# Mutating a minibinder against YebG

The target was the damage-inducible protein YebG from Gammaproteobacteria, with this sequence: MAVETRYVVMRKGVEVETFMDKKAADEYDKMLDMADNLAEMFQHAPVELSEALQEELSIYLAQNREEVLIALQAKKPKPINKVKADNKAKKVEDLDTNKKASDAA

The starting design was a 93-residue minibinder: STYRVRISAPSPDLMRIEVTLLRPREPQVTTRIDASPEAILRLYRRGPRGFREAGLSPEEARIVHQAMARFVREFGFEIRRRIVVEFIVRDDN

The site combined the target's N-terminal strand (Ala2 to Met10) with an acidic helical face carrying Asp26, Asp29 and Asp33. The binder's fourth strand paired with the target strand through backbone hydrogen bonds, while the preceding loop presented Arg80 and Arg82 to the aspartates. The binder's third helix rested against target Met1, Val3, Tyr7 and Lys22.

All binding outcomes here were computed from predicted structures, and nothing was measured. Each mutant was made from, and compared with, the best design so far, called the incumbent.

## R82V and F87W

Binder Arg82 formed salt bridges with target Asp29, Asp33 and Asp36, and binder Phe87 lay against target Val3 and Thr5. With R82V and F87W together, predicted affinity was greatly diminished, and the starting design remained the incumbent.

The mutant could not be placed reliably on the target. Putting valine beside an acidic patch may have been costly, as may crowding the strand with tryptophan, but the pair did not separate these effects.

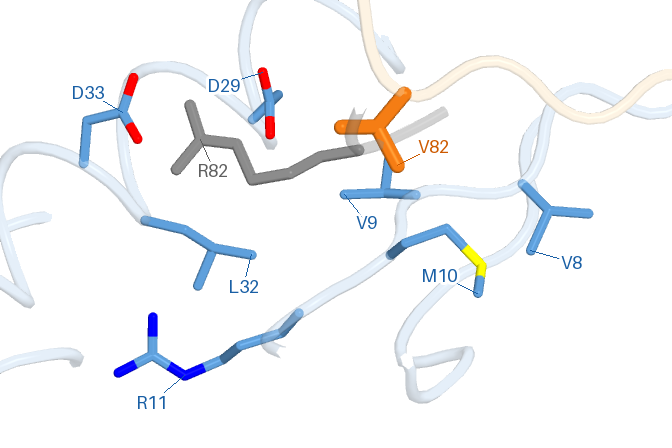
R82V is shown with the old side chain in gray, the new one in orange, and target residues including Met10, Asp29 and Asp33 in blue. Each close-up shows one of several predicted models, with close polar atoms joined by dashes; some don't hold up in repeat predictions, and the text doesn't count them.

## I83A and E86M

Binder Ile83 sat among target Tyr7, Ala25 and Asp29, while binder Glu86 met target Arg6 through both backbone pairing and a salt bridge. When I83A and E86M were made, predicted binding went down sharply, and both were discarded.

No dependable complex emerged. Alanine offered less packing surface and methionine no charge, so either could have been responsible.

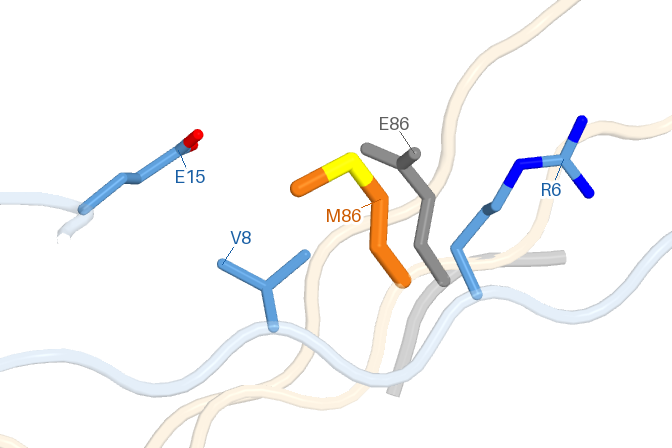
E86M is shown beside target Arg6, Val8 and Glu15.

## F75W

Phe75, on the binder's third helix, touched target Tyr7 and Lys22. On introducing F75W, we saw tighter predicted binding, and this mutant became the incumbent.

Tryptophan touched the same residues. Its ring may have fitted them better in this setting, but the contacts alone did not explain the gain.

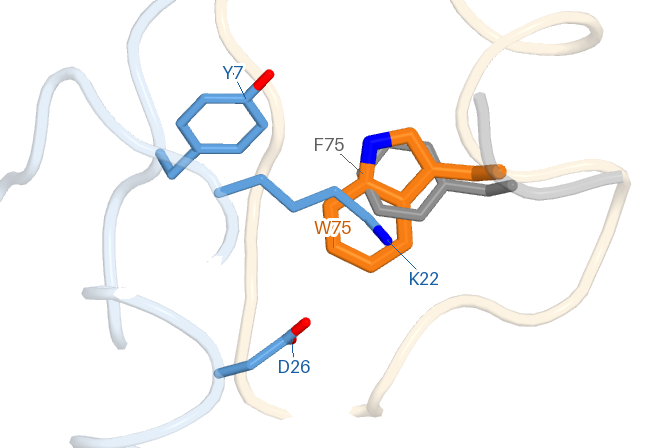
F75W is shown with target Tyr7, Lys22 and Asp26.

## R80I

Arg80, in the binder's loop, formed salt bridges with target Asp26 and Asp29, although it also lay near the like charge of target Lys30. In summary, R80I was a predicted setback, so arginine stayed.

Isoleucine made no lasting contact with the target, and binder Arg82 lost its packing against target Leu32. Attraction to the aspartates had probably outweighed any repulsion from the lysine.

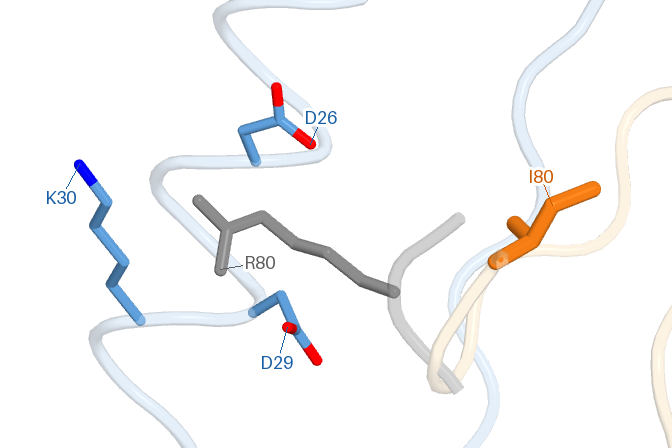
R80I appears beside target Asp26, Asp29 and Lys30.

## I83Y

In the incumbent, Ile83 on the binder's fourth strand rested against target Ala25. With I83Y in place, modelled binding was far weaker, and the mutation was dropped.

The binder's placement became uncertain. Position 83 faced the junction of the target's strand and helix, where there was probably too little room for a rigid aromatic ring.

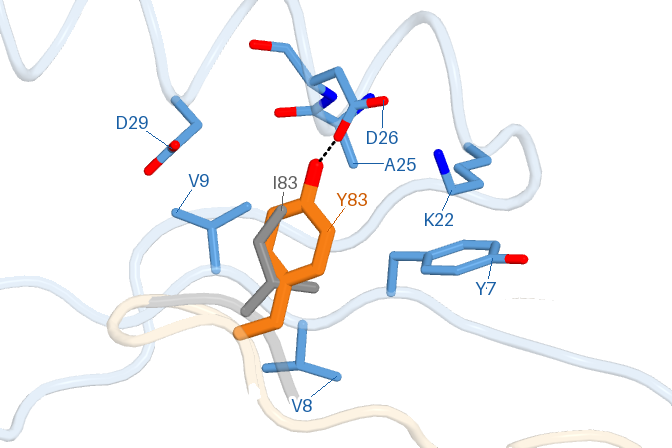
I83Y is shown among target residues including Tyr7, Val9, Ala25 and Asp29.

## I83V

I83V shortened the same binder side chain, which touched target Ala25, by one carbon. Predicted affinity was diminished relative to the incumbent, which kept its isoleucine.

Valine contacted target Asp29 instead of Ala25, and a hydrogen bond from binder Glu74 to target Tyr7 disappeared. Since valine shares isoleucine's branching and preference for strands, the likely shortcoming was reach.

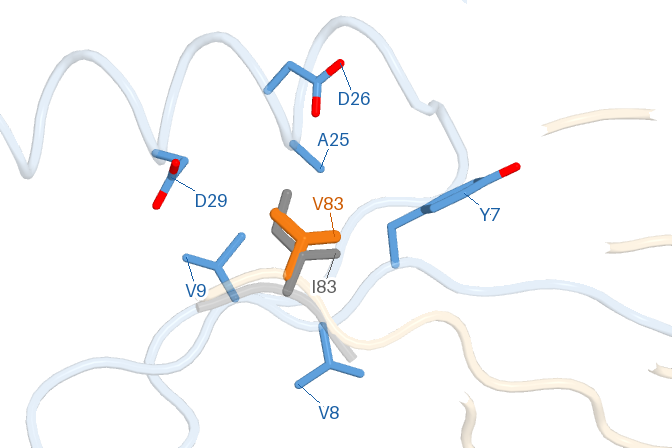
I83V appears with nearby target residues including Tyr7, Ala25 and Asp29.

## R82L

Besides its salt bridges, binder Arg82 made a backbone hydrogen bond with target Met10 and lay against Met10, Asp29 and Leu32 of the target. When R82L was made, computed binding went down steeply, and the incumbent stood.

No reliable arrangement was found. Leucine, unable to hydrogen-bond through its side chain, was probably a poor neighbour for the target's clustered carboxylates, as valine may have been earlier.

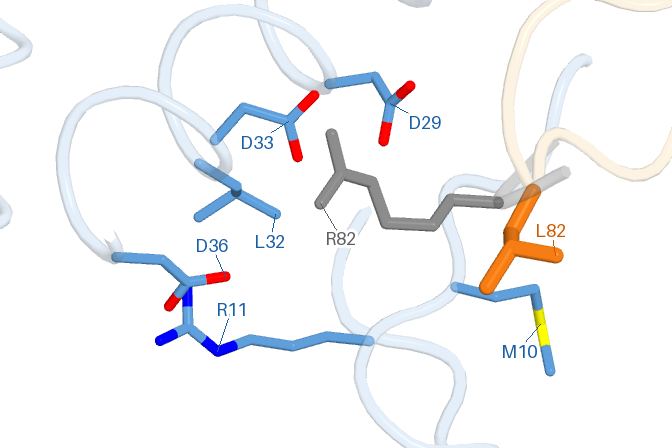
R82L is shown with target Met10, Arg11, Asp29, Leu32, Asp33 and Asp36.

## I83F and I88K

Binder Ile83 touched target Ala25, whereas binder Ile88 met target Glu4 only through the backbone. On introducing I83F and I88K, we saw much looser predicted binding, and neither was kept.

The complex was too uncertain for its contacts to be read. The earlier tyrosine result made the ring at position 83 the likelier cause, although a contribution from the lysine could not be excluded.

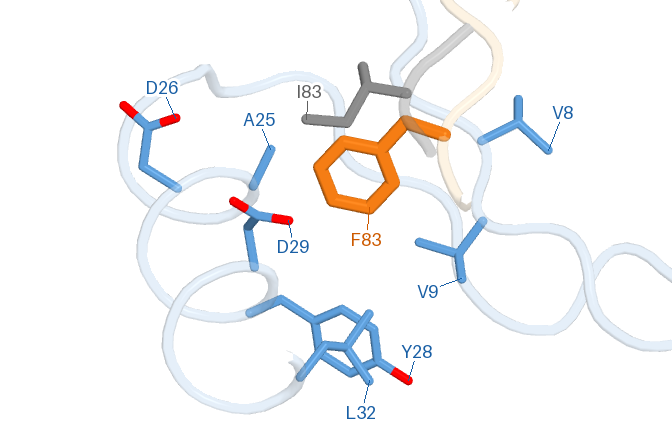
I83F is shown among target residues including Val9, Ala25, Tyr28 and Asp29.

## R82N

R82N put a short, neutral amide in place of the binder arginine that paired with target Asp29, Asp33 and Asp36 and lay close to target Arg11. The predicted result was an improvement, giving a new incumbent with F75W and R82N.

Asn82 retained the backbone hydrogen bond and packing with target Met10 but made no salt bridges, so those were evidently dispensable. Asparagine may have relieved repulsion from target Arg11 while remaining, unlike leucine or valine, polar enough for the acidic surroundings. Its tolerance of unusual backbone angles may also have suited the loop.

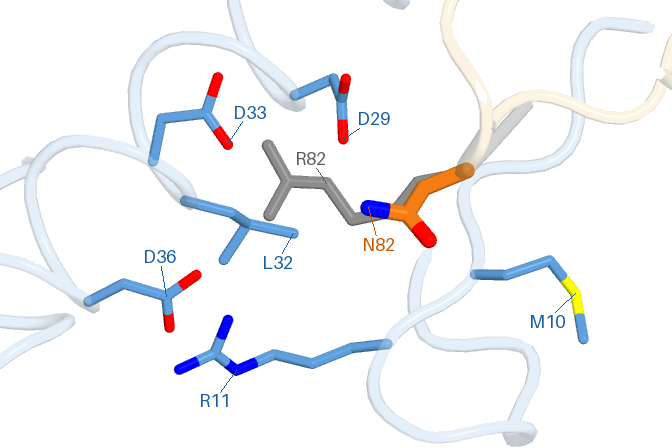
R82N appears beside target Met10, Arg11, Asp29, Leu32, Asp33 and Asp36.

## I83Y alongside Asn82

With asparagine next to it, binder Ile83 now touched target Ala25, Asp26 and Asp29. With I83Y placed in this background, predicted binding was far weaker than for the incumbent, and isoleucine was retained.

Once again, no trustworthy placement emerged. Changing the neighbouring residue had apparently opened no room for a ring.

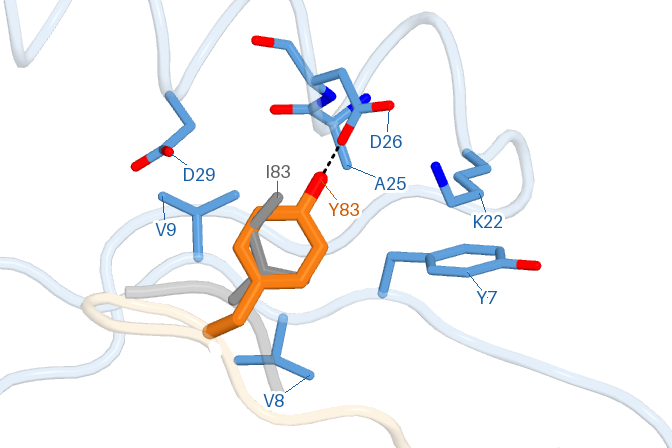
I83Y is shown with target residues including Tyr7, Ala25, Asp26 and Asp29.

## R70L

Arg70, on the binder's third helix, leaned on target Val3. After R70L, predicted affinity was roughly retained, and the incumbent was unchanged.

Leucine leaned on the same valine. The contact probably depended on the hydrocarbon portion of arginine, which leucine could replace, rather than on its charge.

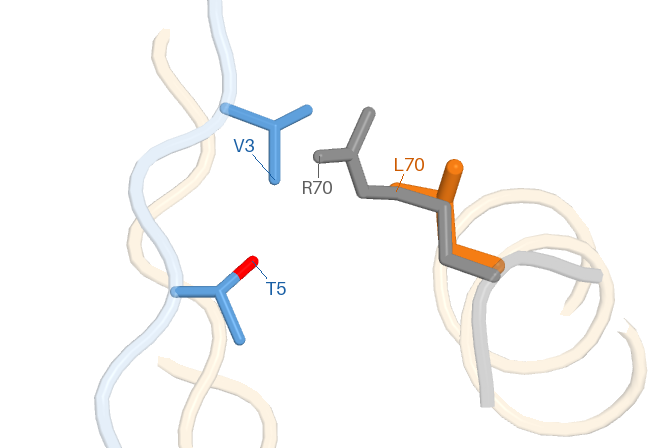
R70L appears next to target Val3 and Thr5.

## V84Q

Binder Val84 paired its backbone with target Val8 and touched target Met10. When V84Q was made, modelled binding stayed about level, and the mutation was not carried forward.

Glutamine preserved both interactions, although binder Asn82 stopped packing against target Met10. The backbone hydrogen bond, available to either residue, may have been this position's main contribution.

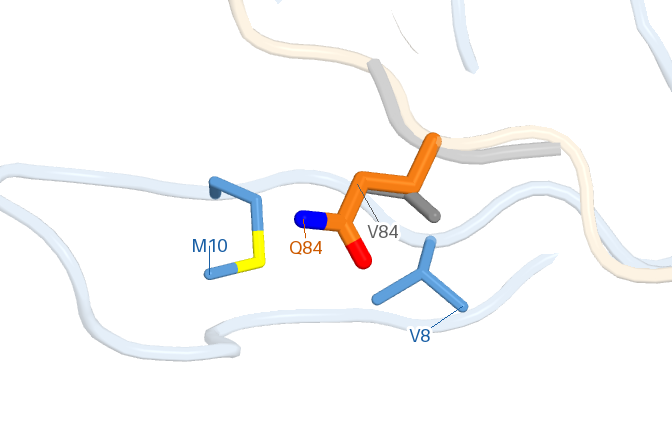
V84Q is shown with target Val8 and Met10.

## W75N and F87D

Binder Trp75 lay against target Tyr7 and Lys22, and binder Phe87 against target Val3 and Thr5. On introducing W75N and F87D, we saw tighter predicted binding. The new incumbent carried Asn75, Asn82 and Asp87.

Asn75 touched only target Lys22, while Asp87 kept contact with target Val3 and hydrogen-bonded to target Thr5. Elsewhere, binder Asn82 exchanged its packing on target Met10 for a hydrogen bond to target Asp29, and binder Ile83 gained contact with target Tyr7 and Val9. Removing two bulky rings may have let the strand settle more favorably, but neither mutation could be credited alone.

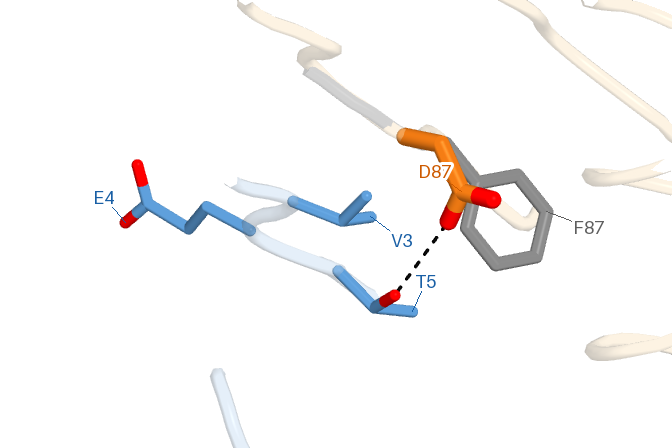
F87D appears beside target Val3, Glu4 and Thr5.

## I83H

Binder Ile83 was now nested among target Tyr7, Val9, Ala25 and Asp29. I83H amounted to a large predicted setback and was rejected.

The binder adopted a different orientation, in which histidine had no consistent target partner. A flat, polar ring was probably a poor substitute for a branched hydrocarbon in this largely nonpolar niche.

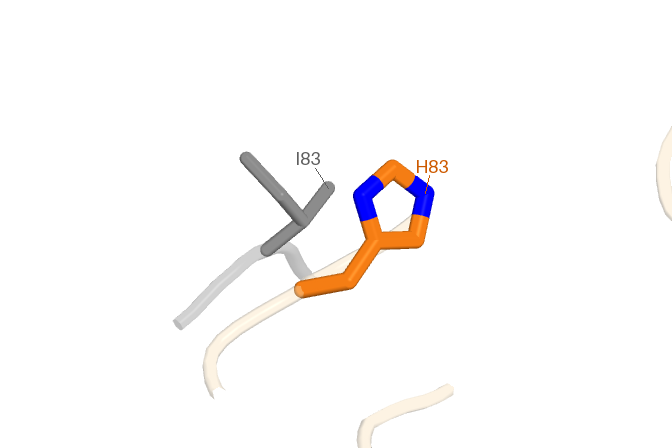
I83H is shown with the old binder laid onto the new pose, with no target residue near enough to be drawn.

## N75T

Binder Asn75 rested against target Lys22. With N75T in place, predicted binding was about the same as for the incumbent, so asparagine stayed.

Threonine kept that contact, while target Asp29 lost its packing with binder Arg80 and its hydrogen bond with binder Asn82. Either small polar residue seemed adequate at position 75, and the lost interactions apparently counted for little.

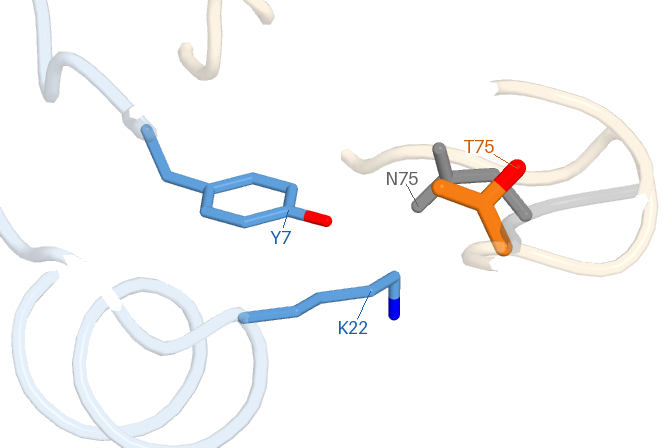
N75T is shown beside target Tyr7 and Lys22.

## D92W

Asp92, in the binder's C-terminal tail, had no persistent contact with the target. After D92W, computed affinity was essentially retained, and the incumbent remained.

Tryptophan reached target Met1 and Ala2. Contact between two chain ends may have added little because such ends tend to be mobile.

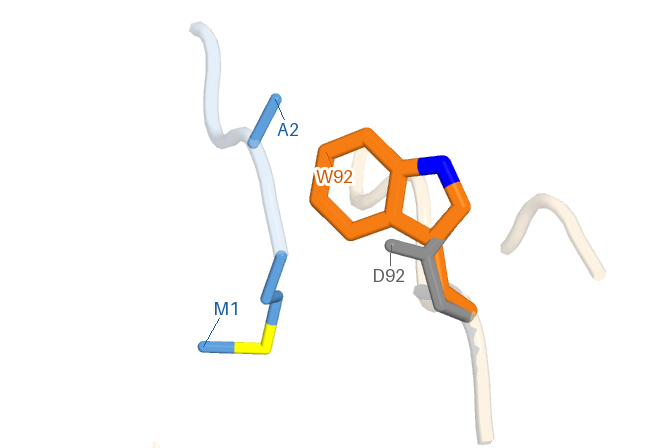
D92W appears with target Met1 and Ala2.

## I88Y

Binder Ile88 joined the strand pairing through a backbone hydrogen bond with target Glu4. When I88Y was made, predicted binding more or less stayed put, and the mutation was not adopted.

Tyrosine kept the hydrogen bond and added packing against target Arg6. Binder Asn82 also regained its packing with target Met10, but binder Glu86 came near the like charge of target Glu15. These changes may have cancelled, or each may have been minor.

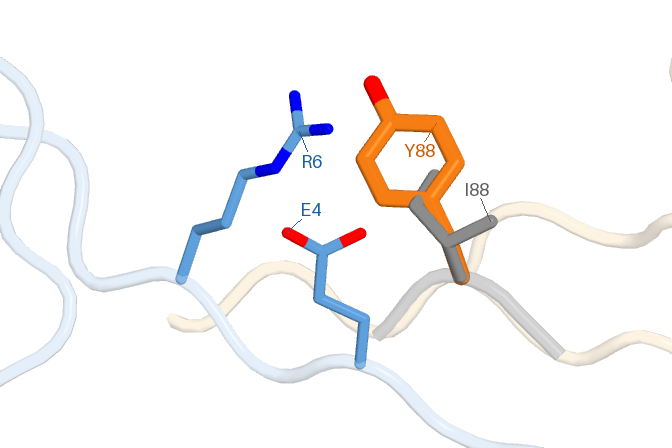
I88Y is shown next to target Glu4 and Arg6.

## R80Q and D87Q

Binder Arg80 lay along target Asp26, Asp29 and Lys30 and formed salt bridges with target Asp29 and Asp33. Binder Asp87 touched target Val3 and hydrogen-bonded to target Thr5. On introducing R80Q and D87Q, we saw looser predicted binding, and both were set aside.

Gln80 only grazed target Asp26 and Asp29, and Gln87 touched target Val3 and Thr5 without the hydrogen bond. Binder Asn82 lost its hydrogen bond to target Asp29, binder Glu74 gained one to target Tyr7, and binder Ile83 traded target Val9 for Asp26. Losing the charge at position 80 was a plausible cause, consistent with R80I, but D87Q may have shared the responsibility.

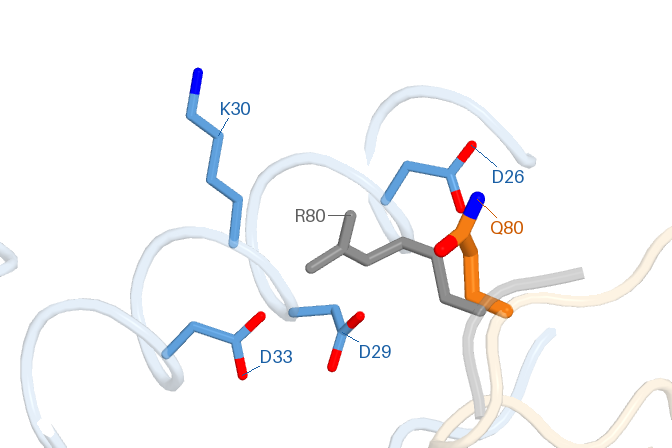
R80Q appears beside target Asp26, Asp29, Lys30 and Asp33.

## The final design: F75N, R82N and F87D

The best design was the incumbent established by W75N and F87D, and its sequence was: STYRVRISAPSPDLMRIEVTLLRPREPQVTTRIDASPEAILRLYRRGPRGFREAGLSPEEARIVHQAMARFVRENGFEIRRNIVVEDIVRDDN

It differed from the start at three positions, ranked far higher in predicted binding, and had a confidently modelled interface.

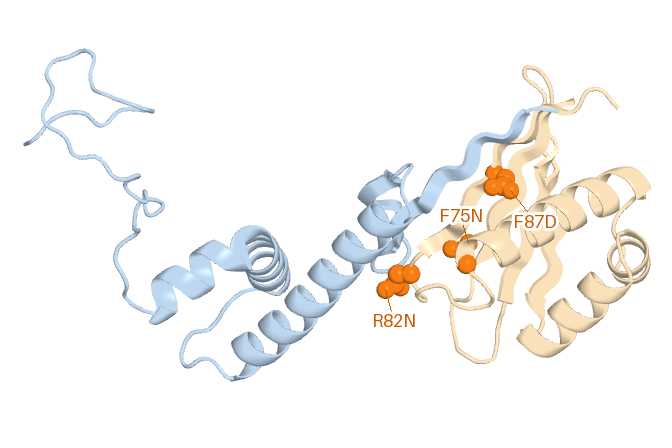
The whole final complex is shown with the target in pale blue, the binder in pale orange, and the side chains that differ from the start as orange spheres.

## What YebG wanted from a binder

The predictions favored a binder that paired with the target's N-terminal strand, using the backbones of binder positions 82, 84, 86, 88 and 90. Side chains at 84 and 88 tolerated the single substitutions tried, as did those at 70 and 92, and extra aromatic contact at 88 or 92 brought no clear benefit.

The demanding positions faced the target's acidic helix. The predictions favored arginine at binder position 80 to reach the aspartates, a polar residue at 82, with asparagine preferred to arginine, and isoleucine at 83 to fit among target Tyr7, Val9 and Ala25. Small polar residues at binder positions 75 and 87 were favored as a pair, with Asp87 hydrogen-bonding to target Thr5. The changes to avoid, on these predictions, were removing the charge at 80, placing an aliphatic side chain at 82, and either shortening Ile83 or, above all, replacing it with a ring.